Engineer: The target is a PadR family transcriptional regulator: MTGKSKKGQAYRYAPAFILLFLSTENMYGAALYNKMQMEIPFCHADGAVVYRTLQDLEEEGSVKSYWDTIAPGPAKKWYQITERGLERLEEYREEIEARKKNLEFFLDSLEKIPGRPFIKK

The starting nanobody, numbered sequentially, is: QVQLQESGGGLVQAGGSLRLSCAASGGIPSISVVGWFRQAPGKEREFVAASNFNLGKTYYADSVRGRFTISRDNAKNTVYLEMNSLKPEDTAVYYCAATKRVTLKYDRPEEYDFWGQGTQVTVSS

Structure prediction before any mutation:
């Protein structure tokens, strides 16, 4: 991969992780972003990516948004996963499982290459 | 914190109708599921009905099939249980319950974080 932004490649599963976290409870946008940064080991999604991904998920019907104006301060936009979103999450589970198997094959194969000077036993 | 208050219980003749209300305050934007449970003297608490706001679906126990309807007034943050064709066996304390968790186990009391104090429904024969 040359000439392409690493951020573009790193965001492939941002929708999956957003749906994963929203499958446990509804969240406002900042809370969701913070949870992703705290819990995903190598999260490359910044705030702009998360916001854009939420918009895309809402357009496809996988999440819905609503405003909370009860709490003091500026209104907070909350997100909830829909039935469509739960179906999409299962589709991501299947895709990610298949990709995990391919990546495991790669790592296992790399470990078996004889004569590599940088590979520790 | 979320607080739930039931109202609308009372004494009614068999075949009659009642509408229970569950008004919610505090923490409301995060509620995902509201359920109704009931407990008759000497019996275990049992599931009656639930509304899953995330899925837009309602669920009912077989024993109330076609007689009870759960509904919601978003403007008032209130869920209703409309009970028609009441029978003496519907006599119980009715509890409203809510959870922030997105759950498909709507009929299990342990899935619910917040509970009202209950309202008595008595159906005379």

Analyst: All structures and binding effects here are computed, and would need confirming by experiment.

Engineer: Should Ser32→Leu in the binder's CDR1 be avoided?

Analyst: Yes, predicted binding drops. Ser32 only grazes target Asn26, and the mutant has no reliable pose. Leucine may be too bulky there.

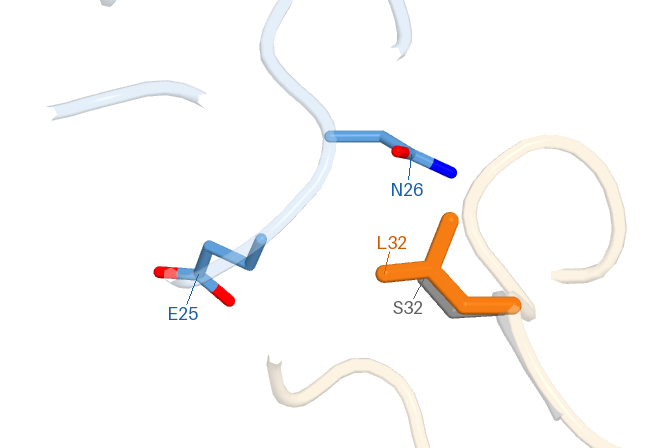
Ser32→Leu near Glu25 and Asn26, with the old side chain gray, the new orange and target residues blue. Here and below, any dashes link polar atoms that lie close in one sampled model; some don't hold up in repeat predictions, and the text doesn't count them.

Engineer: Do Ile31→Val in CDR1, plus Phe53→Leu and Asn54→Asp in CDR2, make a weaker binder?

Analyst: Yes, weaker by prediction, with no dependable pose. Ile31 hardly meets the target, but Phe53's backbone hydrogen-bonds to target Gln80, and Asn54 to target Asn26 and the Ile81 backbone. Aspartate lacks asparagine's side-chain donor, a possible but unisolated cause.

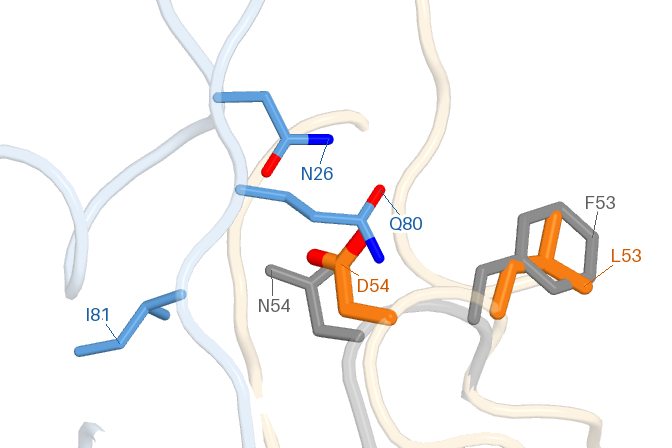
Asn54→Asp and Phe53→Leu with target Asn26, Gln80 and Ile81.

Engineer: Is Ser32→Asp better, worse or the same as the template?

Analyst: Worse in the prediction, and its placement is uncertain. Both a hydrophobic and a charged replacement lose ground, suggesting that this spot beside target Asn26 suits a small, neutral residue.

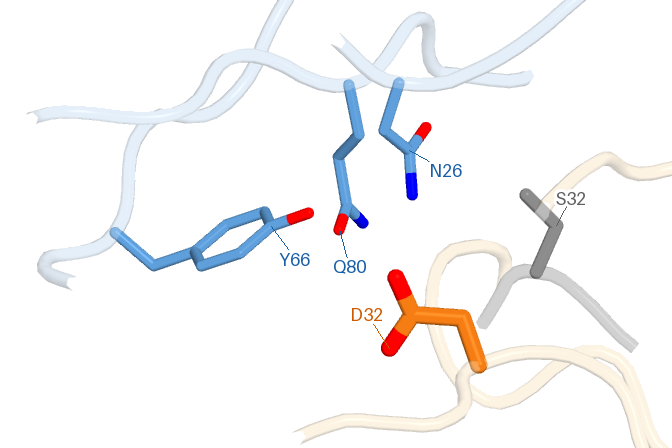
Ser32→Asp with target Asn26, Tyr66 and Gln80.

Engineer: Choose a label for Pro29→Ala in CDR1 with Asn54→Asp: beneficial, detrimental or neutral.

Analyst: Detrimental, as modelled, with no settled pose. Pro29 rests against target Asp68 and Trp78, its backbone hydrogen-bonding to Tyr66. Alanine offers less surface and rigidity, but Asp54's missing donor could equally be responsible.

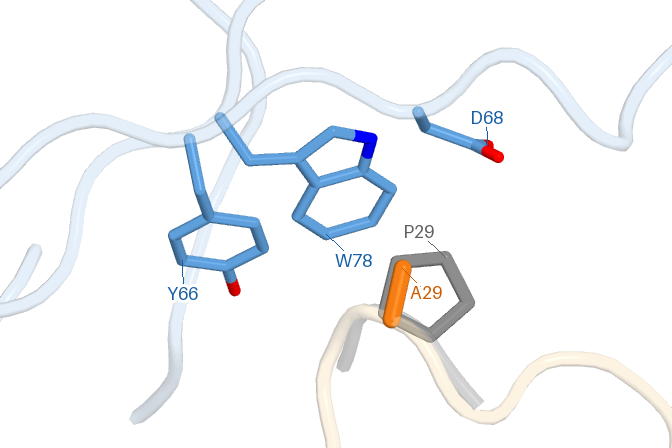
Pro29→Ala with target Tyr66, Asp68 and Trp78.

Engineer: Classify Arg101→His in CDR3: enhancing, neutral or detrimental?

Analyst: About neutral for predicted affinity. Arginine brushes target Thr24, while histidine lies against Glu25. The positive charge seems dispensable, and the template keeps arginine.

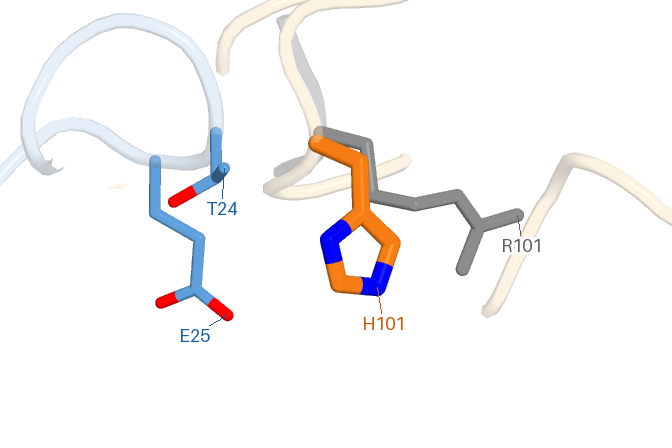
Arg101→His with target Thr24 and Glu25.

Engineer: Do Pro29→Ile, Leu55→His in CDR2 and Lys100→Glu in CDR3 help or hurt?

Analyst: They are predicted to hurt, leaving no trustworthy pose. In the template, Pro29 meets target Asp68 and Trp78, Leu55 leans on Glu83, and Lys100 skims Thr24, Glu25 and Asn26. A glutamate near Glu25 might be repelled, though any of the changes could matter.

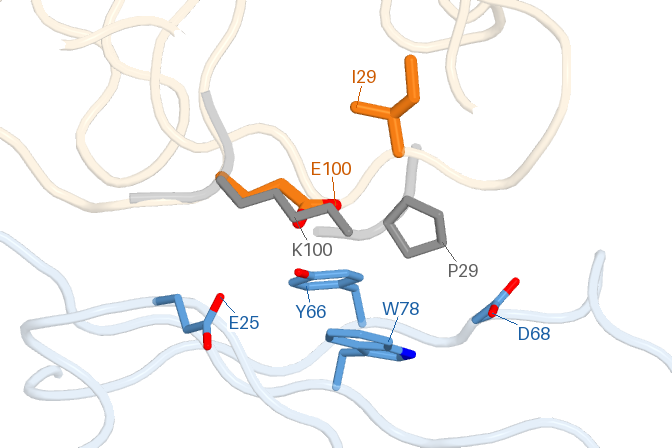
Pro29→Ile and Lys100→Glu with target Glu25, Tyr66, Asp68 and Trp78.

Engineer: Should Phe53→His with Arg101→Asn be avoided?

Analyst: Yes, computed binding falls and the pose becomes uncertain. Phe53 bonds to target Gln80 through its backbone, which histidine shares, and Arg101 scarcely reaches Thr24, so the contacts don't explain this.

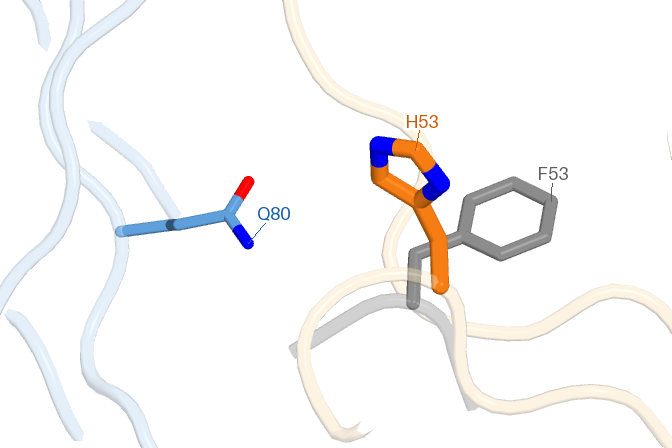
Phe53→His with target Gln80.

Engineer: Does Ser30→Gly in CDR1 weaken the binder?

Analyst: No, it is predicted to be stronger. Serine sits against target Trp78, whereas glycine's backbone hydrogen-bonds to target Asn26. Binder Lys100 also gains a backbone-to-backbone bond with Asn26. Glycine's flexibility probably lets the loops settle around that residue. This mutant becomes the template.

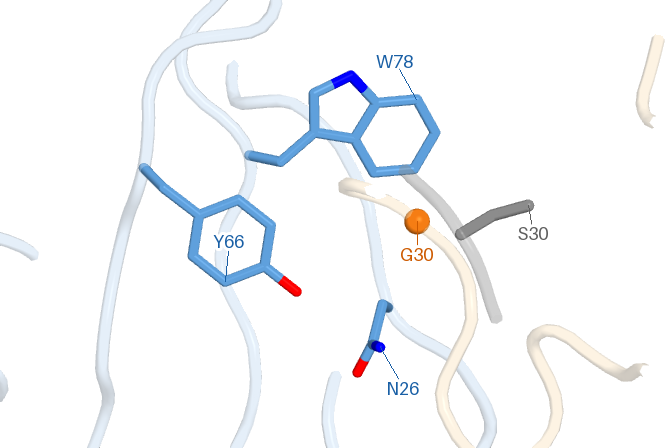
Ser30→Gly with target Asn26, Tyr66 and Trp78.

Engineer: Is Val102→Phe in CDR3 better, worse or the same?

Analyst: Predicted to be worse, with no convincing pose. Valine nestles against target Ser23, Thr24, Glu25 and Ile81, sharing a backbone hydrogen bond with Thr24. An aromatic ring probably overfills that niche.

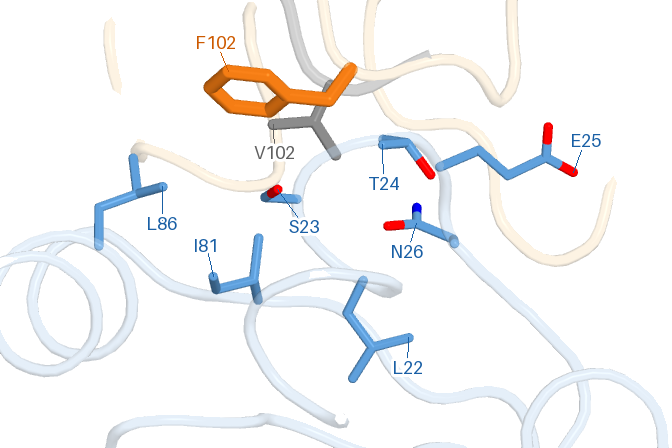
Val102→Phe with target Leu22 through Asn26, Ile81 and Leu86.

Engineer: Which label fits Gly27→Asn in CDR1 with Phe53→Tyr and Lys57→Asp in CDR2?

Analyst: Strongly detrimental in the prediction, and no pose is reliable. Gly27 grazes target Ile70, Phe53 bonds to Gln80, and Lys57 forms a salt bridge with Glu83. Aspartate would turn that attraction into repulsion, a plausible contributor that isn't tested alone.

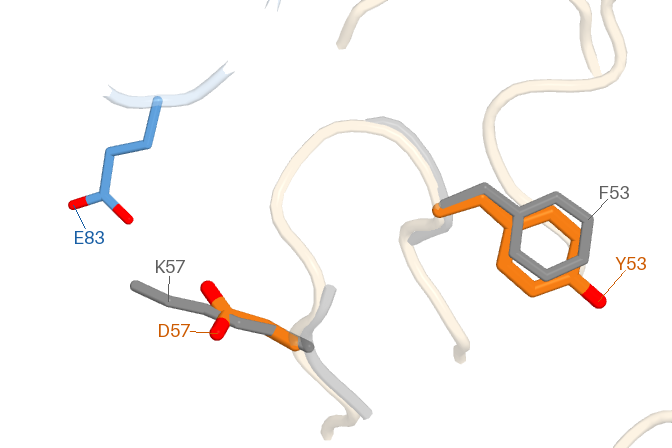
Phe53→Tyr and Lys57→Asp with target Glu83.

Engineer: How would you classify Ile31→Leu with Leu55→Met?

Analyst: Roughly neutral, as computed. Methionine keeps leucine's contact with target Glu83 and also reaches Leu86. Leu31 turns a marginal contact with target Asn26 into a backbone hydrogen bond, but binder Gly30 loses its own bond there. Gain and loss may cancel, and the template stays.

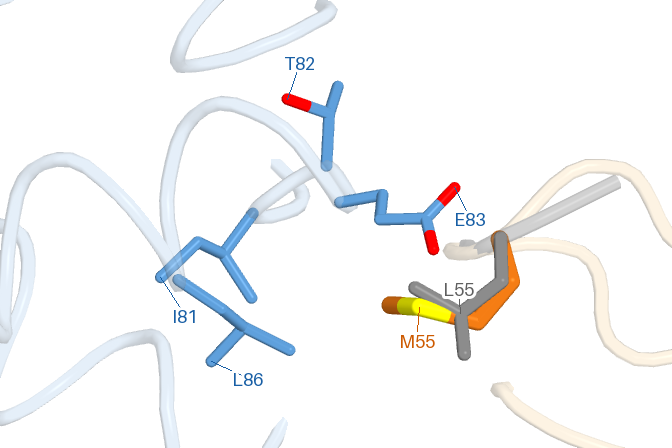
Leu55→Met with target Ile81, Thr82, Glu83 and Leu86.

Engineer: Do Gly27→Ser, Gly56→Glu in CDR2 and Lys100→Arg help or hurt?

Analyst: They help predicted binding. Where Gly27 grazes target Ile70, serine packs against Ile70 and Ala71 and hydrogen-bonds to Asp68. Gly56 has no stable contact, but glutamate forms a salt bridge with target Lys64. Arg100 keeps lysine's backbone bond to Asn26 and its contact with Trp78. The added polar pairings may explain the gain, though no change is isolated. All three enter the template.

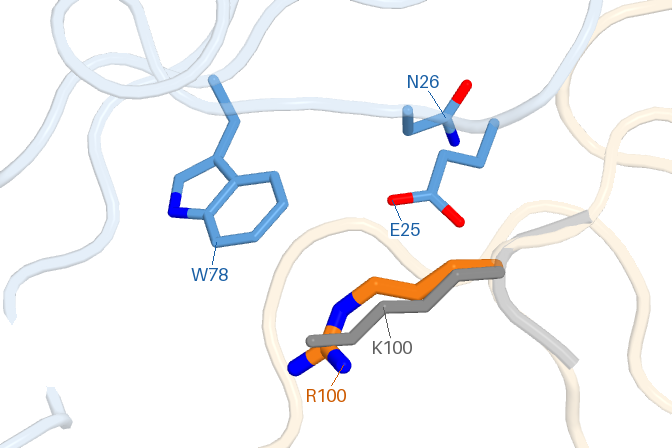
Lys100→Arg with target Glu25, Asn26 and Trp78.

Engineer: Should Pro29→Ser with Lys57→Arg be avoided?

Analyst: As a pair, yes: modelled binding drops. Ser29 keeps proline's contacts with target Asp68 and Trp78 and adds a hydrogen bond to Asp68, while Arg57 preserves the Glu83 bridge. However, binder Ser27 loses its hold on Asp68, Ile70 and Ala71, which may outweigh the new bond.

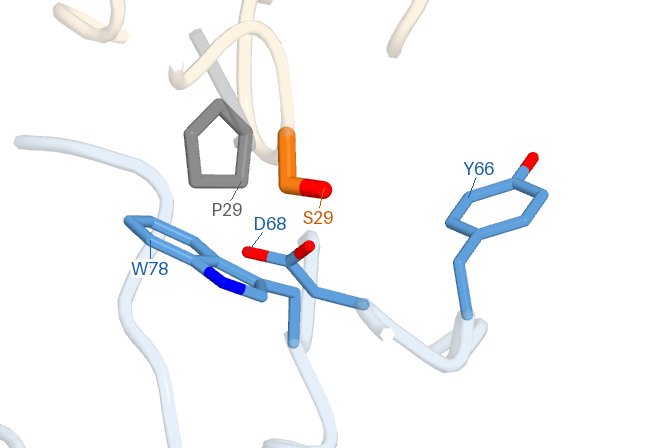
Pro29→Ser with target Tyr66, Asp68 and Trp78.

Engineer: Does Pro29→Ser with Ile31→Phe give a weaker binder?

Analyst: No, a stronger one by prediction. Position 29 shifts from target Asp68 and Trp78 to Tyr66. Phe31's backbone hydrogen-bonds to target Asn26, which isoleucine only brushes, and the binder's framework Asn77 now meets Ile70. Binder Ser27 trades its Asp68 hydrogen bond for packing and leaves Ala71, while Gly30 loses a backbone bond to Tyr66. CDR1 appears to reseat, so Ser29's value may depend on its partner change. Both join the template.

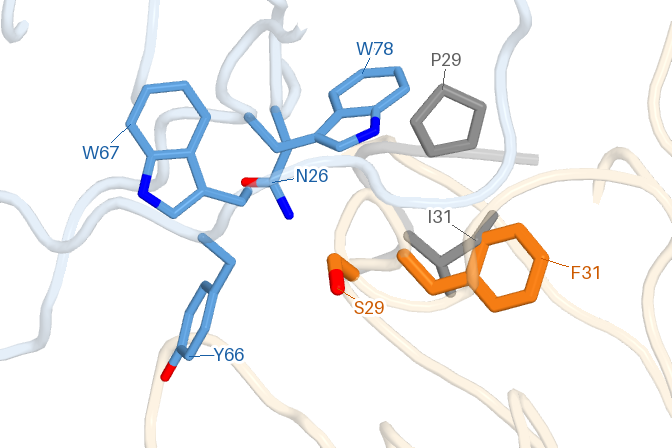
Pro29→Ser and Ile31→Phe with target Asn26, Tyr66, Trp67 and Trp78.

Engineer: Is the mutant with Ser27→Ala, Ser32→Asp and Val102→Phe better, worse or the same?

Analyst: Far worse, as predicted, and without a credible pose. In the template, Ser27 lies against target Asp68 and Ile70, Ser32 grazes Asn26, and Val102 fits against Ser23, Thr24 and Glu25. Asp32 and Phe102 each lower predicted binding alone, so their penalties may add. Alanine's share is unknown.

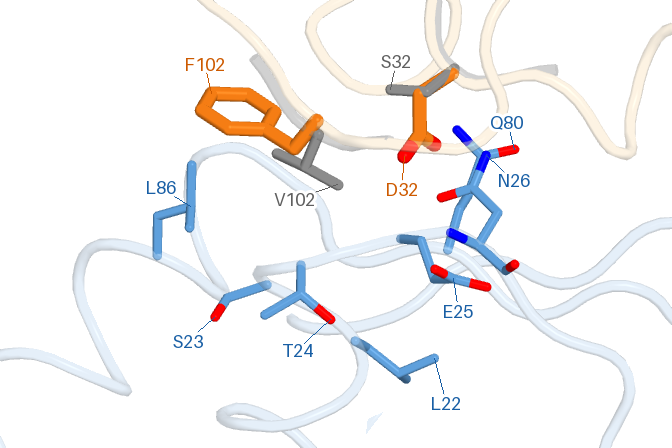
Val102→Phe and Ser32→Asp with target Leu22 through Asn26, Gln80 and Leu86.

Engineer: Is Ser29→Phe with Val102→Ser beneficial, detrimental or neutral?

Analyst: Heavily detrimental to computed binding. Phe29 still touches target Tyr66. Ser102 stays bonded to and packed against Thr24, and hydrogen-bonds to the Ser23 backbone, but gives up valine's packing on Ser23 and Glu25. Elsewhere, binder Ser27 leaves Ile70, Asn54 loses its bond to Ile81, and Lys57 its Glu83 bridge. The whole interface seems to loosen, and either change could be responsible.

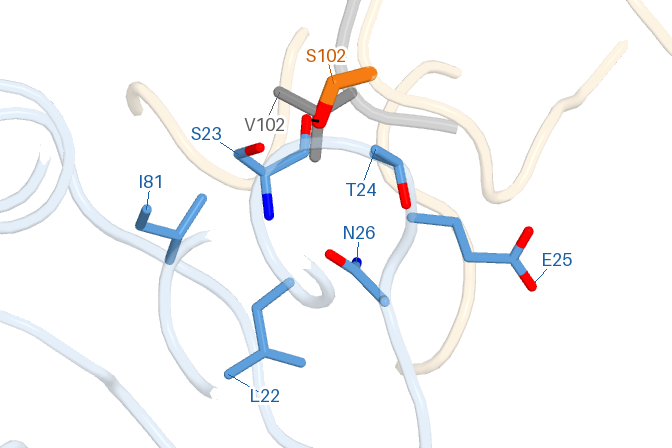
Val102→Ser with target Leu22 through Asn26 and Ile81.

Engineer: Which design is best overall?

Analyst: The template carrying Gly27→Ser, Pro29→Ser, Ser30→Gly, Ile31→Phe, Gly56→Glu and Lys100→Arg. Its predicted binding is far better than the starting nanobody's, with moderate confidence in the interface.

Its sequence is: QVQLQESGGGLVQAGGSLRLSCAASGSISGFSVVGWFRQAPGKEREFVAASNFNLEKTYYADSVRGRFTISRDNAKNTVYLEMNSLKPEDTAVYYCAATRRVTLKYDRPEEYDFWGQGTQVTVSS

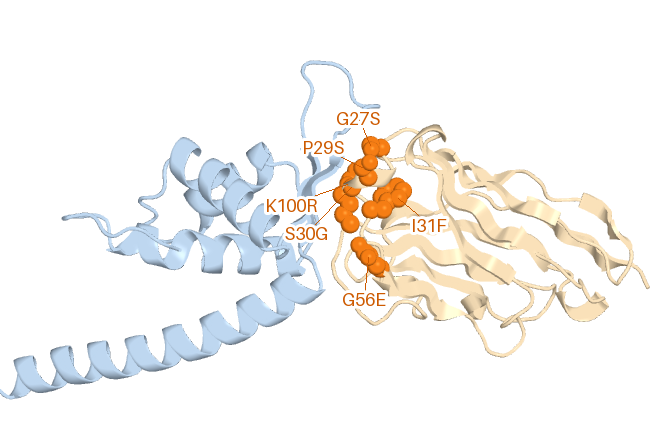
The whole final complex, with the target pale blue, the binder pale orange and changed side chains as orange spheres.

Engineer: What does this target want from a binder?

Analyst: The predictions favor hydrogen bonds converging on the target's loop residue Asn26, from the backbones of binder Gly30, Phe31 and Arg100 and from Asn54's amide. Asn54 and Phe53's backbone also hold the strand at Ile81 and Gln80. A compact hydrophobic valine at binder position 102 suits target Ser23 through Glu25.

Around these, they favor complementary charges, with binder Glu56 facing Lys64 and Lys57 facing Glu83, and leucine or methionine at 55. In CDR1, glycine at 30 has the clearest support, while serines at 27 and 29 cover target Asp68, Ile70 and Tyr66.

They disfavor leucine or aspartate at binder position 32 and phenylalanine at 102. Acidic residues at 54, 57 or 100, replacements for Phe53, and serine at 102 also look risky, although those appear only alongside other changes.